The target is a barstar family protein from Paenibacillus.

Target sequence: MMNISYLSISQFDETEFSVVLKEINKNTSEVFLLNGSNISNKYSFFKKVSSILPQDPPLIGDNLDAFIDSISGGFLECESQKLYILWTHVDIMAKNDPENYKLIIECFNDVVMRTAKEEKELSVFLFGSEASL

Starting minibinder sequence: MSREEIYLAVFKFIVSQYFDGRISAEKAEEKLARLFRQLEDVPGKKEVIELMLDYLERRYGIIAELLEGFSREELDRLVEYIISVGQ

The predicted pose of the binder on its target:
Amino acid sequence: MMNISYLSISQFDETEFSVVLKEINKNTSEVFLLNGSNISNKYSFFKKVSSILPQDPPLIGDNLDAFIDSISGGFLECESQKLYILWTHVDIMAKNDPENYKLIIECFNDVVMRTAKEEKELSVFLFGSEASL
Amino acid sequence: MSREEIYLAVFKFIVSQYFDGRISAEKAEEKLARLFRQLEDVPGKKEVIELMLDYLERRYGIIAELLEGFSREELDRLVEYIISVGQ
């Protein structure tokens, strides 16, 4: 198995956010912004995701397997074929809850793989310092 | 292939910030190394790097030769070369 956690997810510096967003806007796509300034742990992550990301079925609780299923289902119902998640200030969670941060990144890789099987291109971009890895 | 265009745009941004004196050599080196590390497994890596080299030549007159492999070692040397030109 190729470990797609590294290949499917890109990390940029926070100062590069405007450049990345500008390039995305040149294409017809859907963009989901996860403002990470208020995401410090697993619970705050799930609270933010529940309000921002599409879900089918609705996401209840903080189960990571249910997260993969729910978010993948939601993205498959999106009309756009190019989908972007932009998660800013990732250093906050990476420093405060590193174990769950890594598990969530792995879950996003699973979601990316599932959407790719249905011919949708999901990109997950993380904005933070080099130390957040 | 959407990530390729984004990587090129980010490369241009980092390099311009470095040559404009807005970021340090150490910061530019860290950002460029991270960018190239993430390119390692991108299918269009060769095409993206060739566009990056074209940008360096057209914008800054910098001519860098990479052998056909575009190996990690060659990319590391490219980063060092870019940094050295700006010092």

All structures and effects on binding here were computed, not measured, and reflect how a prediction model judged each interface.

## Trial 1

The binder took two swaps, K to Y at position 31 and Q to E at position 38. K31 had formed salt bridges with target D13 and E16 and a hydrogen bond to T15, while Q38 had hydrogen-bonded to the Q11 backbone. The predicted effect was strongly negative. No reliable pose emerged, perhaps because the pair removed a positive charge and added a negative one near an acidic surface.

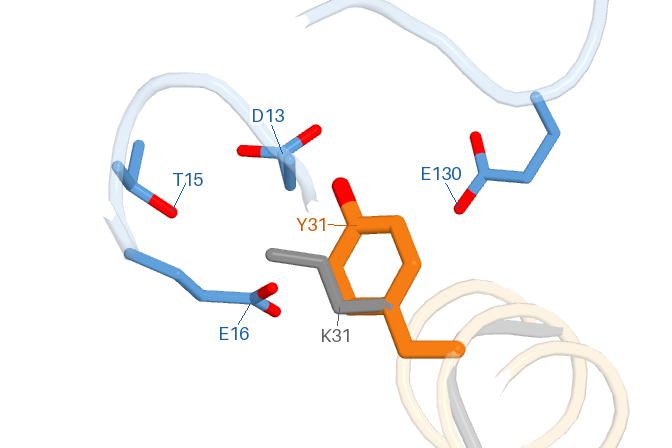
K to Y at position 31, laid onto the earlier pose near target D13, T15, E16 and E130, with the old side chain gray, the new one orange and target residues blue. The close-ups each come from a single predicted structure, whose polar contacts are dashed; some don't hold up in repeat predictions, and the text doesn't count them.

## Trial 2

F to A at position 13 came with S to R at position 84. F13, on the binder's first helix, had rested against target E16 and V19; S84 had no lasting contact. Predicted binding was reduced. A13 reached only V19 and R84 stayed clear of the target, suggesting that the ring's coverage was missed.

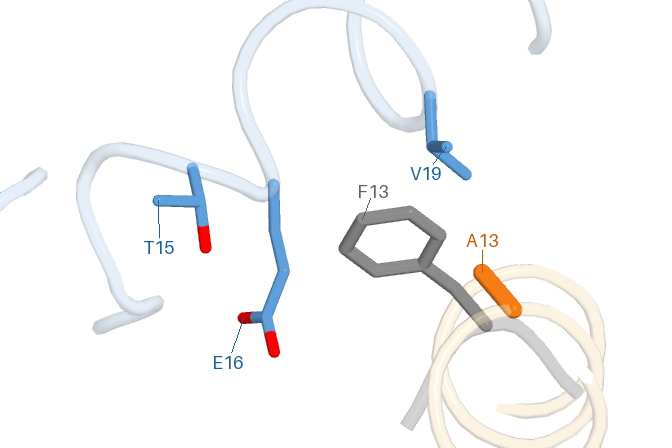
F to A at position 13, with target T15, E16 and V19.

## Trial 3

The swap was E to R at position 5, where the binder's glutamate had sat against target E23. The calculation favored it, and this became the current lead. R5 only grazed E23 and N27, while binder R3 gained packing against L7. Relief of repulsion between like charges was the likeliest explanation.

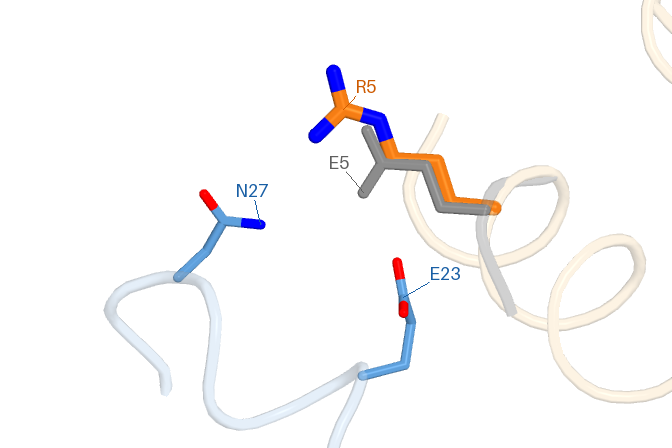
E to R at position 5, with target E23 and N27.

## Trial 4

I to V at position 6 was paired with Q to F at position 38. I6 had nestled among target F12, V20, E23 and F125, and Q38 had lain against S10 and Q11. Predicted binding fell sharply, and the model could not place the binder with confidence. Valine may have underfilled the largely hydrophobic pocket, or phenylalanine may have cost the hydrogen bond to the Q11 backbone.

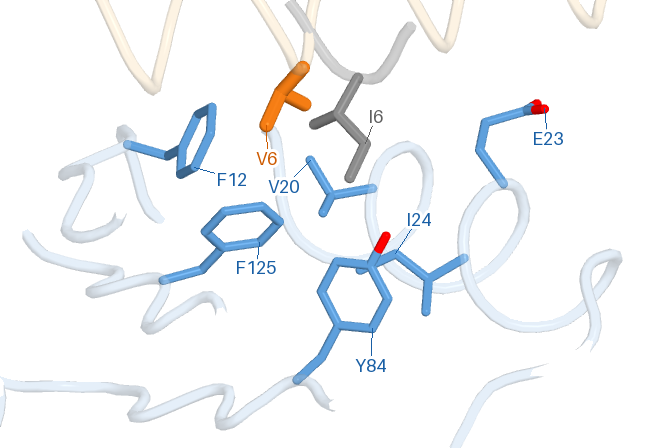
I to V at position 6, with target F12, V20, E23, I24, Y84 and F125.

## Trial 5

This trial combined I to M at position 6 with F to A at position 13, changing the binder's contacts with the F12 pocket and with target E16 and V19. It was heavily disfavored by the calculation. No dependable pose remained. The drop exceeded that of trial 2, which also had A13, hinting that flexible methionine replaced branched isoleucine poorly.

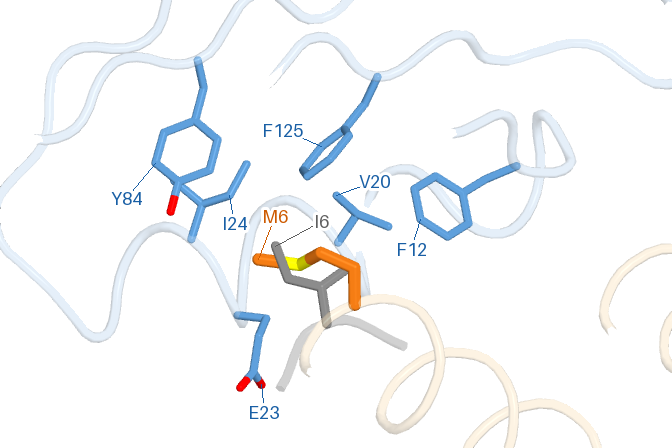
I to M at position 6, with target F12, V20, E23, I24, Y84 and F125.

## Trial 6

The swaps were R to E at position 3 and R to E at position 5. Binder R3 had hydrogen-bonded to the target L7 backbone and touched L7 and F125; R5 had brushed E23 and N27. The predicted effect was negative. The binder adopted another pose, with E3 hydrogen-bonded to target N35 and H89 and E5 free. Two added acids probably suited the original, acidic site badly.

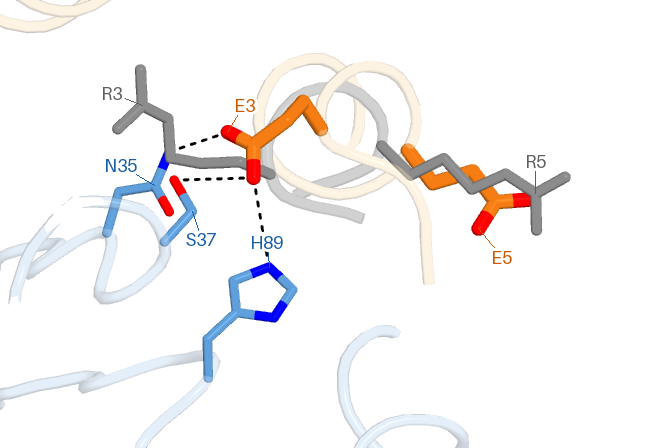
R to E at positions 3 and 5, with the old binder laid onto the new pose near target N35, S37 and H89.

## Trial 7

I to H at position 6 accompanied Y to H at position 7. Both binder residues had leaned on target F12, and Y7 had also hydrogen-bonded to S10. Predicted binding declined. In a changed pose, H6 met V19 and H7 had no stable partner. Polar histidines likely made a poor cover for F12.

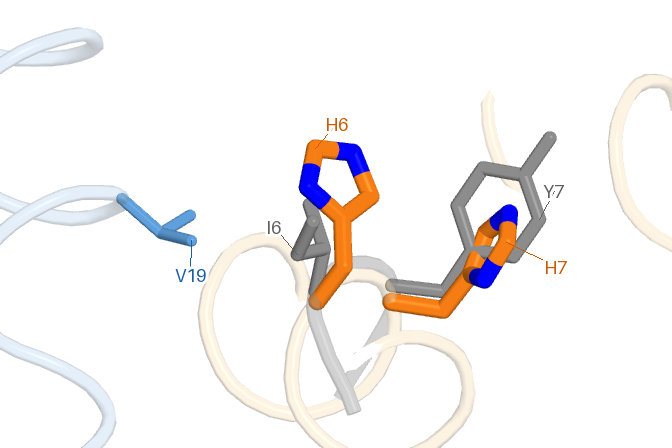
I to H at position 6 and Y to H at position 7, with the old binder laid onto the new pose near target V19.

## Trial 8

F to A at position 13 was tried with Y to F at position 18. F13 had covered target E16 and V19, whereas Y18 had no regular partner. The calculation disfavored the pair. A13 scarcely reached V19, F18 stayed free, and binder R3 and I14 lost their hold on L7 and E16. Binder R34 gained contact with D13, but E30 neared the like-charged target E130. Losing the ring may have let the binder slip.

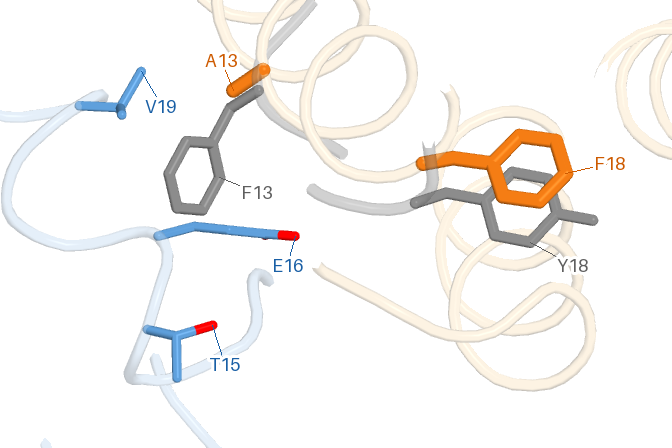
F to A at position 13 and Y to F at position 18, with target T15, E16 and V19.

## Trial 9

R to Y at position 5 went with Y to K at position 7. R5 had skimmed target E23 and N27, and Y7 had contacted S10 and F12. Predicted binding was essentially unchanged, so the current lead stayed. Y5 made no lasting contact, but K7 kept the S10 hydrogen bond and F12 packing, apparently mimicking tyrosine with its long chain and polar tip. Binder R3 traded F125 for a salt bridge with E121, and I6 lost F12.

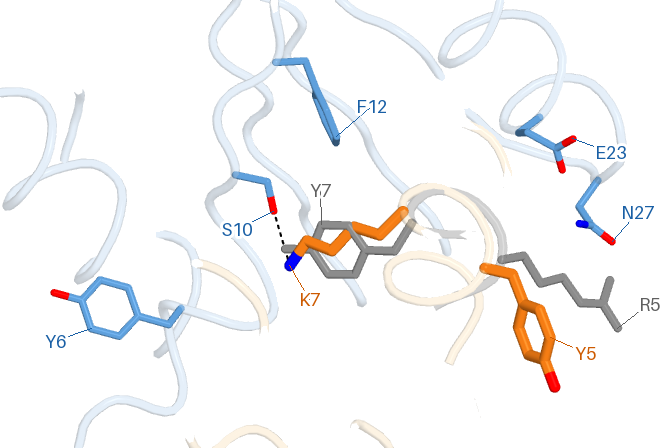
Y to K at position 7 and R to Y at position 5, with target Y6, S10, F12, E23 and N27.

## Trial 10

The binder received F to E at position 13 and I to M at position 23. F13 had lain over target E16 and V19; I23, in a loop, had no persistent contact. The predicted effect was severely negative. The pose became uncertain, plausibly because an acid replaced a hydrophobic ring beside E16.

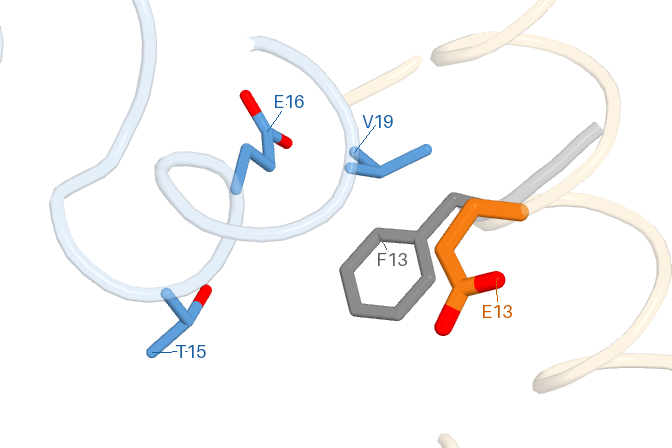
F to E at position 13, with target T15, E16 and V19.

## Trial 11

The sole swap was R to A at position 34, on the binder's second helix. R34 had only brushed target Q11, F12 and D13. Predicted binding was greatly reduced, with no trustworthy pose. Such light contacts did not explain the loss, though the positive charge may have mattered near D13 and E16.

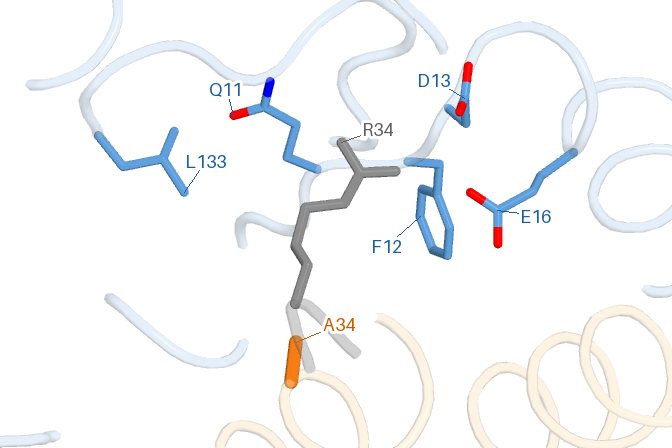
R to A at position 34, with target Q11, F12, D13, E16 and L133.

## Trial 12

E to R at position 30 was combined with E to I at position 40. Neither binder glutamate had consistently touched the target. Predicted binding improved, and the current lead took on both swaps. The new residues made no firm contacts either, leaving the gain unexplained by direct interactions. Shedding negative charge may have helped against this acidic target.

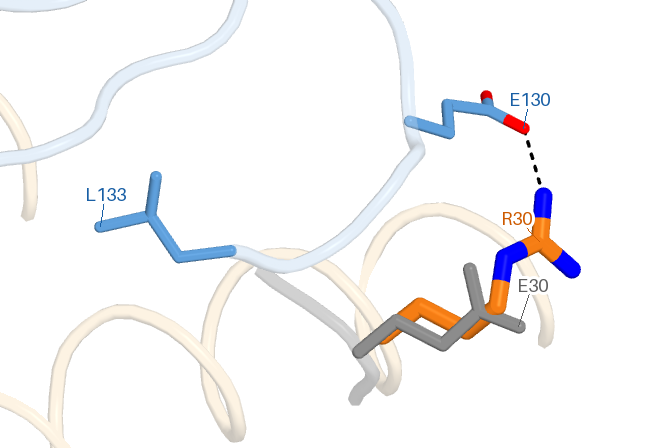
E to R at position 30, with target E130 and L133.

## Trial 13

G to Y at position 44 altered a binder loop residue with no regular target contact. The predicted effect was negative. Y44 found no partner, so contacts offered no explanation; the loop may have needed glycine's backbone freedom.

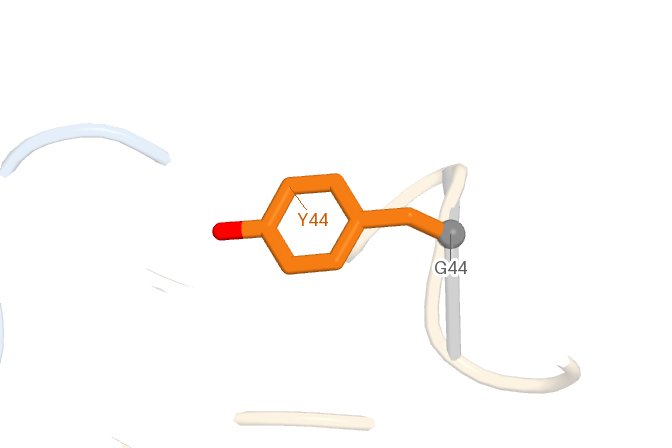
G to Y at position 44, with no target residue close enough to draw.

## Trial 14

R to E at position 3 was made alone. Binder R3 had hydrogen-bonded to the target L7 backbone and lain against L7, S8 and F125. The calculation strongly disfavored it, yielding no credible pose. Glutamate cannot donate arginine's hydrogen bonds and may have been repelled by nearby target E121.

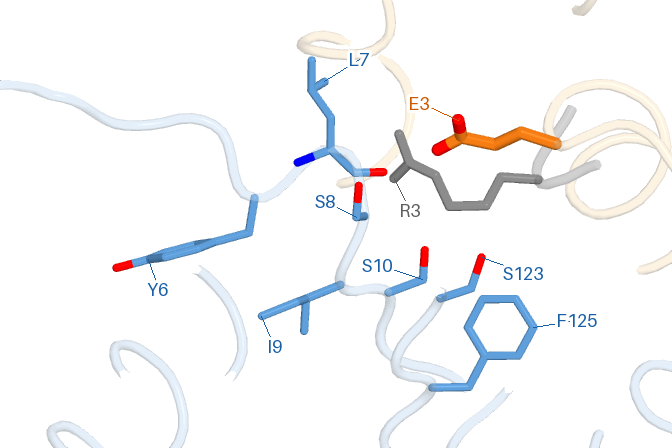
R to E at position 3, laid onto the earlier pose near target Y6, L7, S8, I9, S10, S123 and F125.

## Trial 15

The swap was R to S at position 34. In the current lead, R34 had touched target Q11 and F12 and hydrogen-bonded to the backbone of S129 and A131. Predicted binding dropped steeply, and the binder had no settled placement. Like alanine, serine presumably lacked the reach and charge needed here.

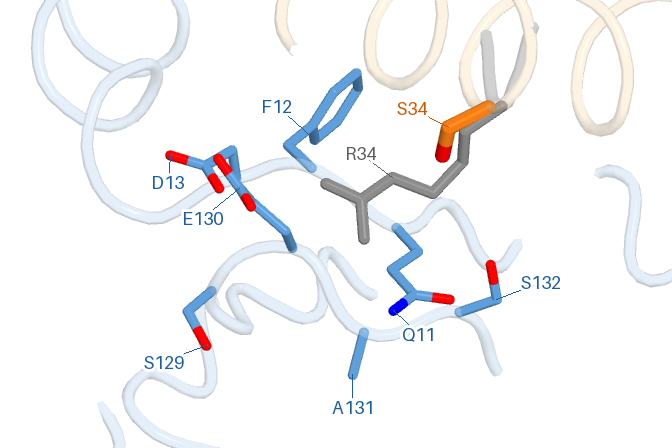
R to S at position 34, laid onto the earlier pose near target Q11, F12, D13, S129, E130, A131 and S132.

## Trial 16

R to E at position 5 joined F to E at position 13. R5 had grazed target E23, and F13 had covered E16 and V19. The predicted effect was strongly negative. E5 again faced the like charge of E23, E13 kept only V19, and binder R3 and Y7 lost packing against F125 and S10. Both acids probably met repulsion.

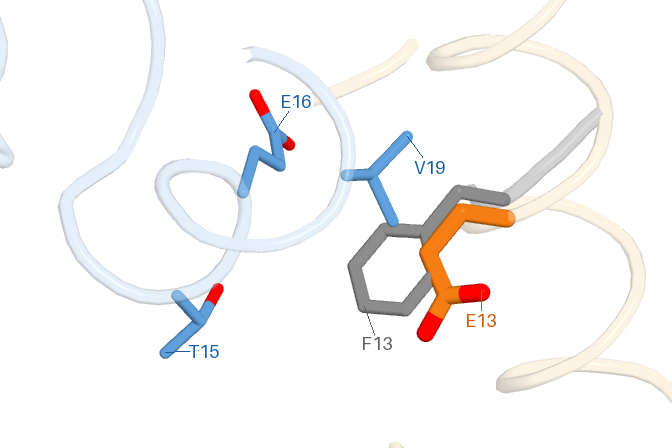
F to E at position 13, with target T15, E16 and V19.

## Trial 17

Y to F at position 18 was paired with L to I at position 35. Y18 had no stable target contact, and L35 had just reached target F12. The predicted effect was positive, and both swaps entered the current lead. F18 stayed free, while I35 packed against F12. Binder S2 gained contacts with Y84 and E121 and R34 formed a salt bridge with E16, although R3 lost F125 and I14 lost E16. A closer fit at F12 was a plausible cause, but neither swap was tested alone.

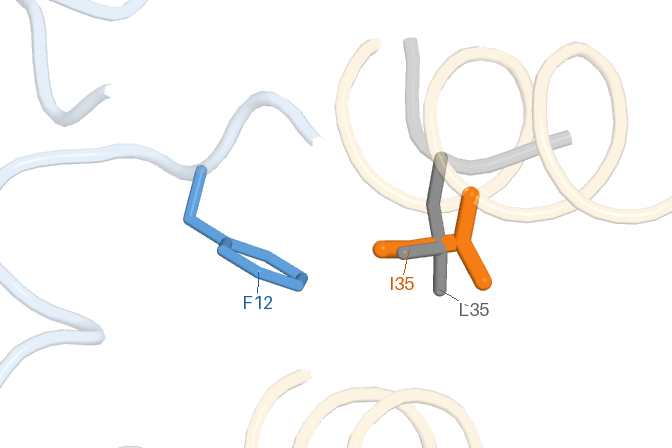
L to I at position 35, with target F12.

## Trial 18

Y to D at position 7 came with R to H at position 34. Y7 had engaged target S10 and F12; R34 had touched F12 and L133, hydrogen-bonded to the Q11 backbone and paired with E16. Predicted binding was much reduced, with no convincing pose. Both shorter side chains likely left F12 less covered, and mostly neutral histidine would struggle to keep the salt bridge.

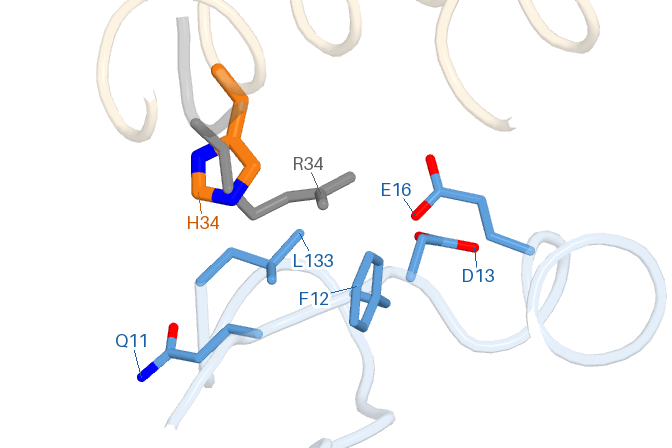
R to H at position 34, with target Q11, F12, D13, E16 and L133.

## Trial 19

F to P at position 13 replaced the binder ring resting on target E16 and V19. The calculation heavily disfavored it. P13 held no contact, and binder S2 lost its interactions with Y84 and E121, though R30 gained a salt bridge with E130. Besides removing the ring, proline probably distorted the first helix.

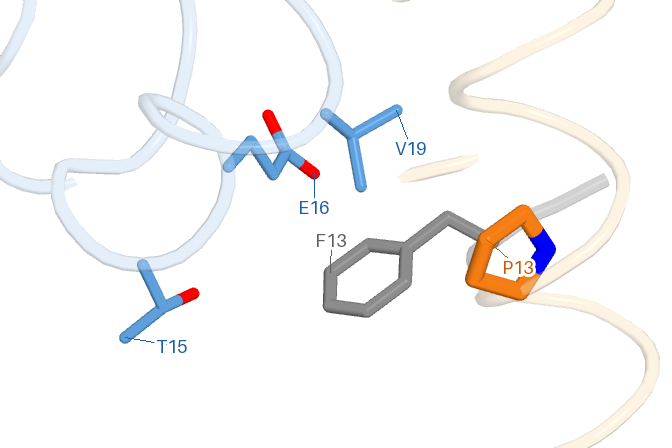
F to P at position 13, with target T15, E16 and V19.

## The best design

The lead from trial 17 was the best overall, with a confidently modelled interface and far better predicted binding than the start. It carried E to R at positions 5 and 30, Y to F at position 18, L to I at position 35 and E to I at position 40.

Final sequence: MSRERIYLAVFKFIVSQFFDGRISAEKAERKLARIFRQLIDVPGKKEVIELMLDYLERRYGIIAELLEGFSREELDRLVEYIISVGQ

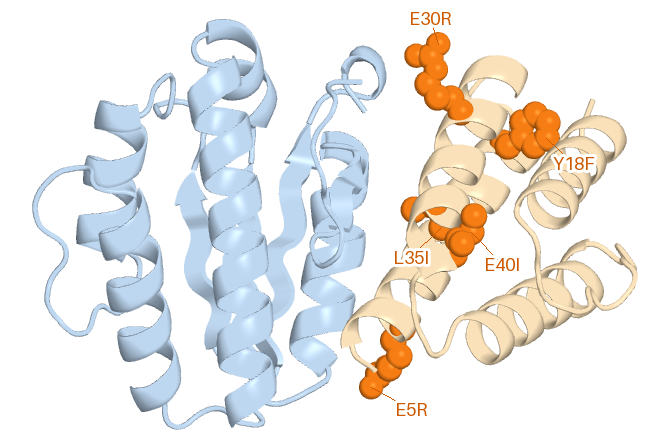
The final complex, with the target pale blue, the binder pale orange and side chains that differ from the start as orange spheres.

## What this target wants

The predictions favored hydrophobic cover for target F12 and its neighbors. Binder I6 filled the pocket of F12, V20, E23 and F125, supported at F12 by V10 and I35, while the F13 ring covered E16 and V19. Position 7 appeared to need a long side chain with a polar tip for S10, either tyrosine or lysine.

Around that core, the calculations favored positive charges and hydrogen bond donors. R3 lay along target S8 and S10, R5 paired with E23 in the final model, K31 with D13 and E16, and R34 with E16. S2 hydrogen-bonded to Y84 and E121, and Q38 to the Q11 backbone. Single swaps gave the clearest support for the arginines at positions 3, 5 and 34, though at position 5 simply avoiding an acid may have sufficed.

The predictions argued against acids facing this surface, short side chains at position 34, proline at position 13 and tyrosine in place of G44. Every variant that replaced I6, F13, K31 or Q38 was also disfavored, although most of those swaps came in pairs.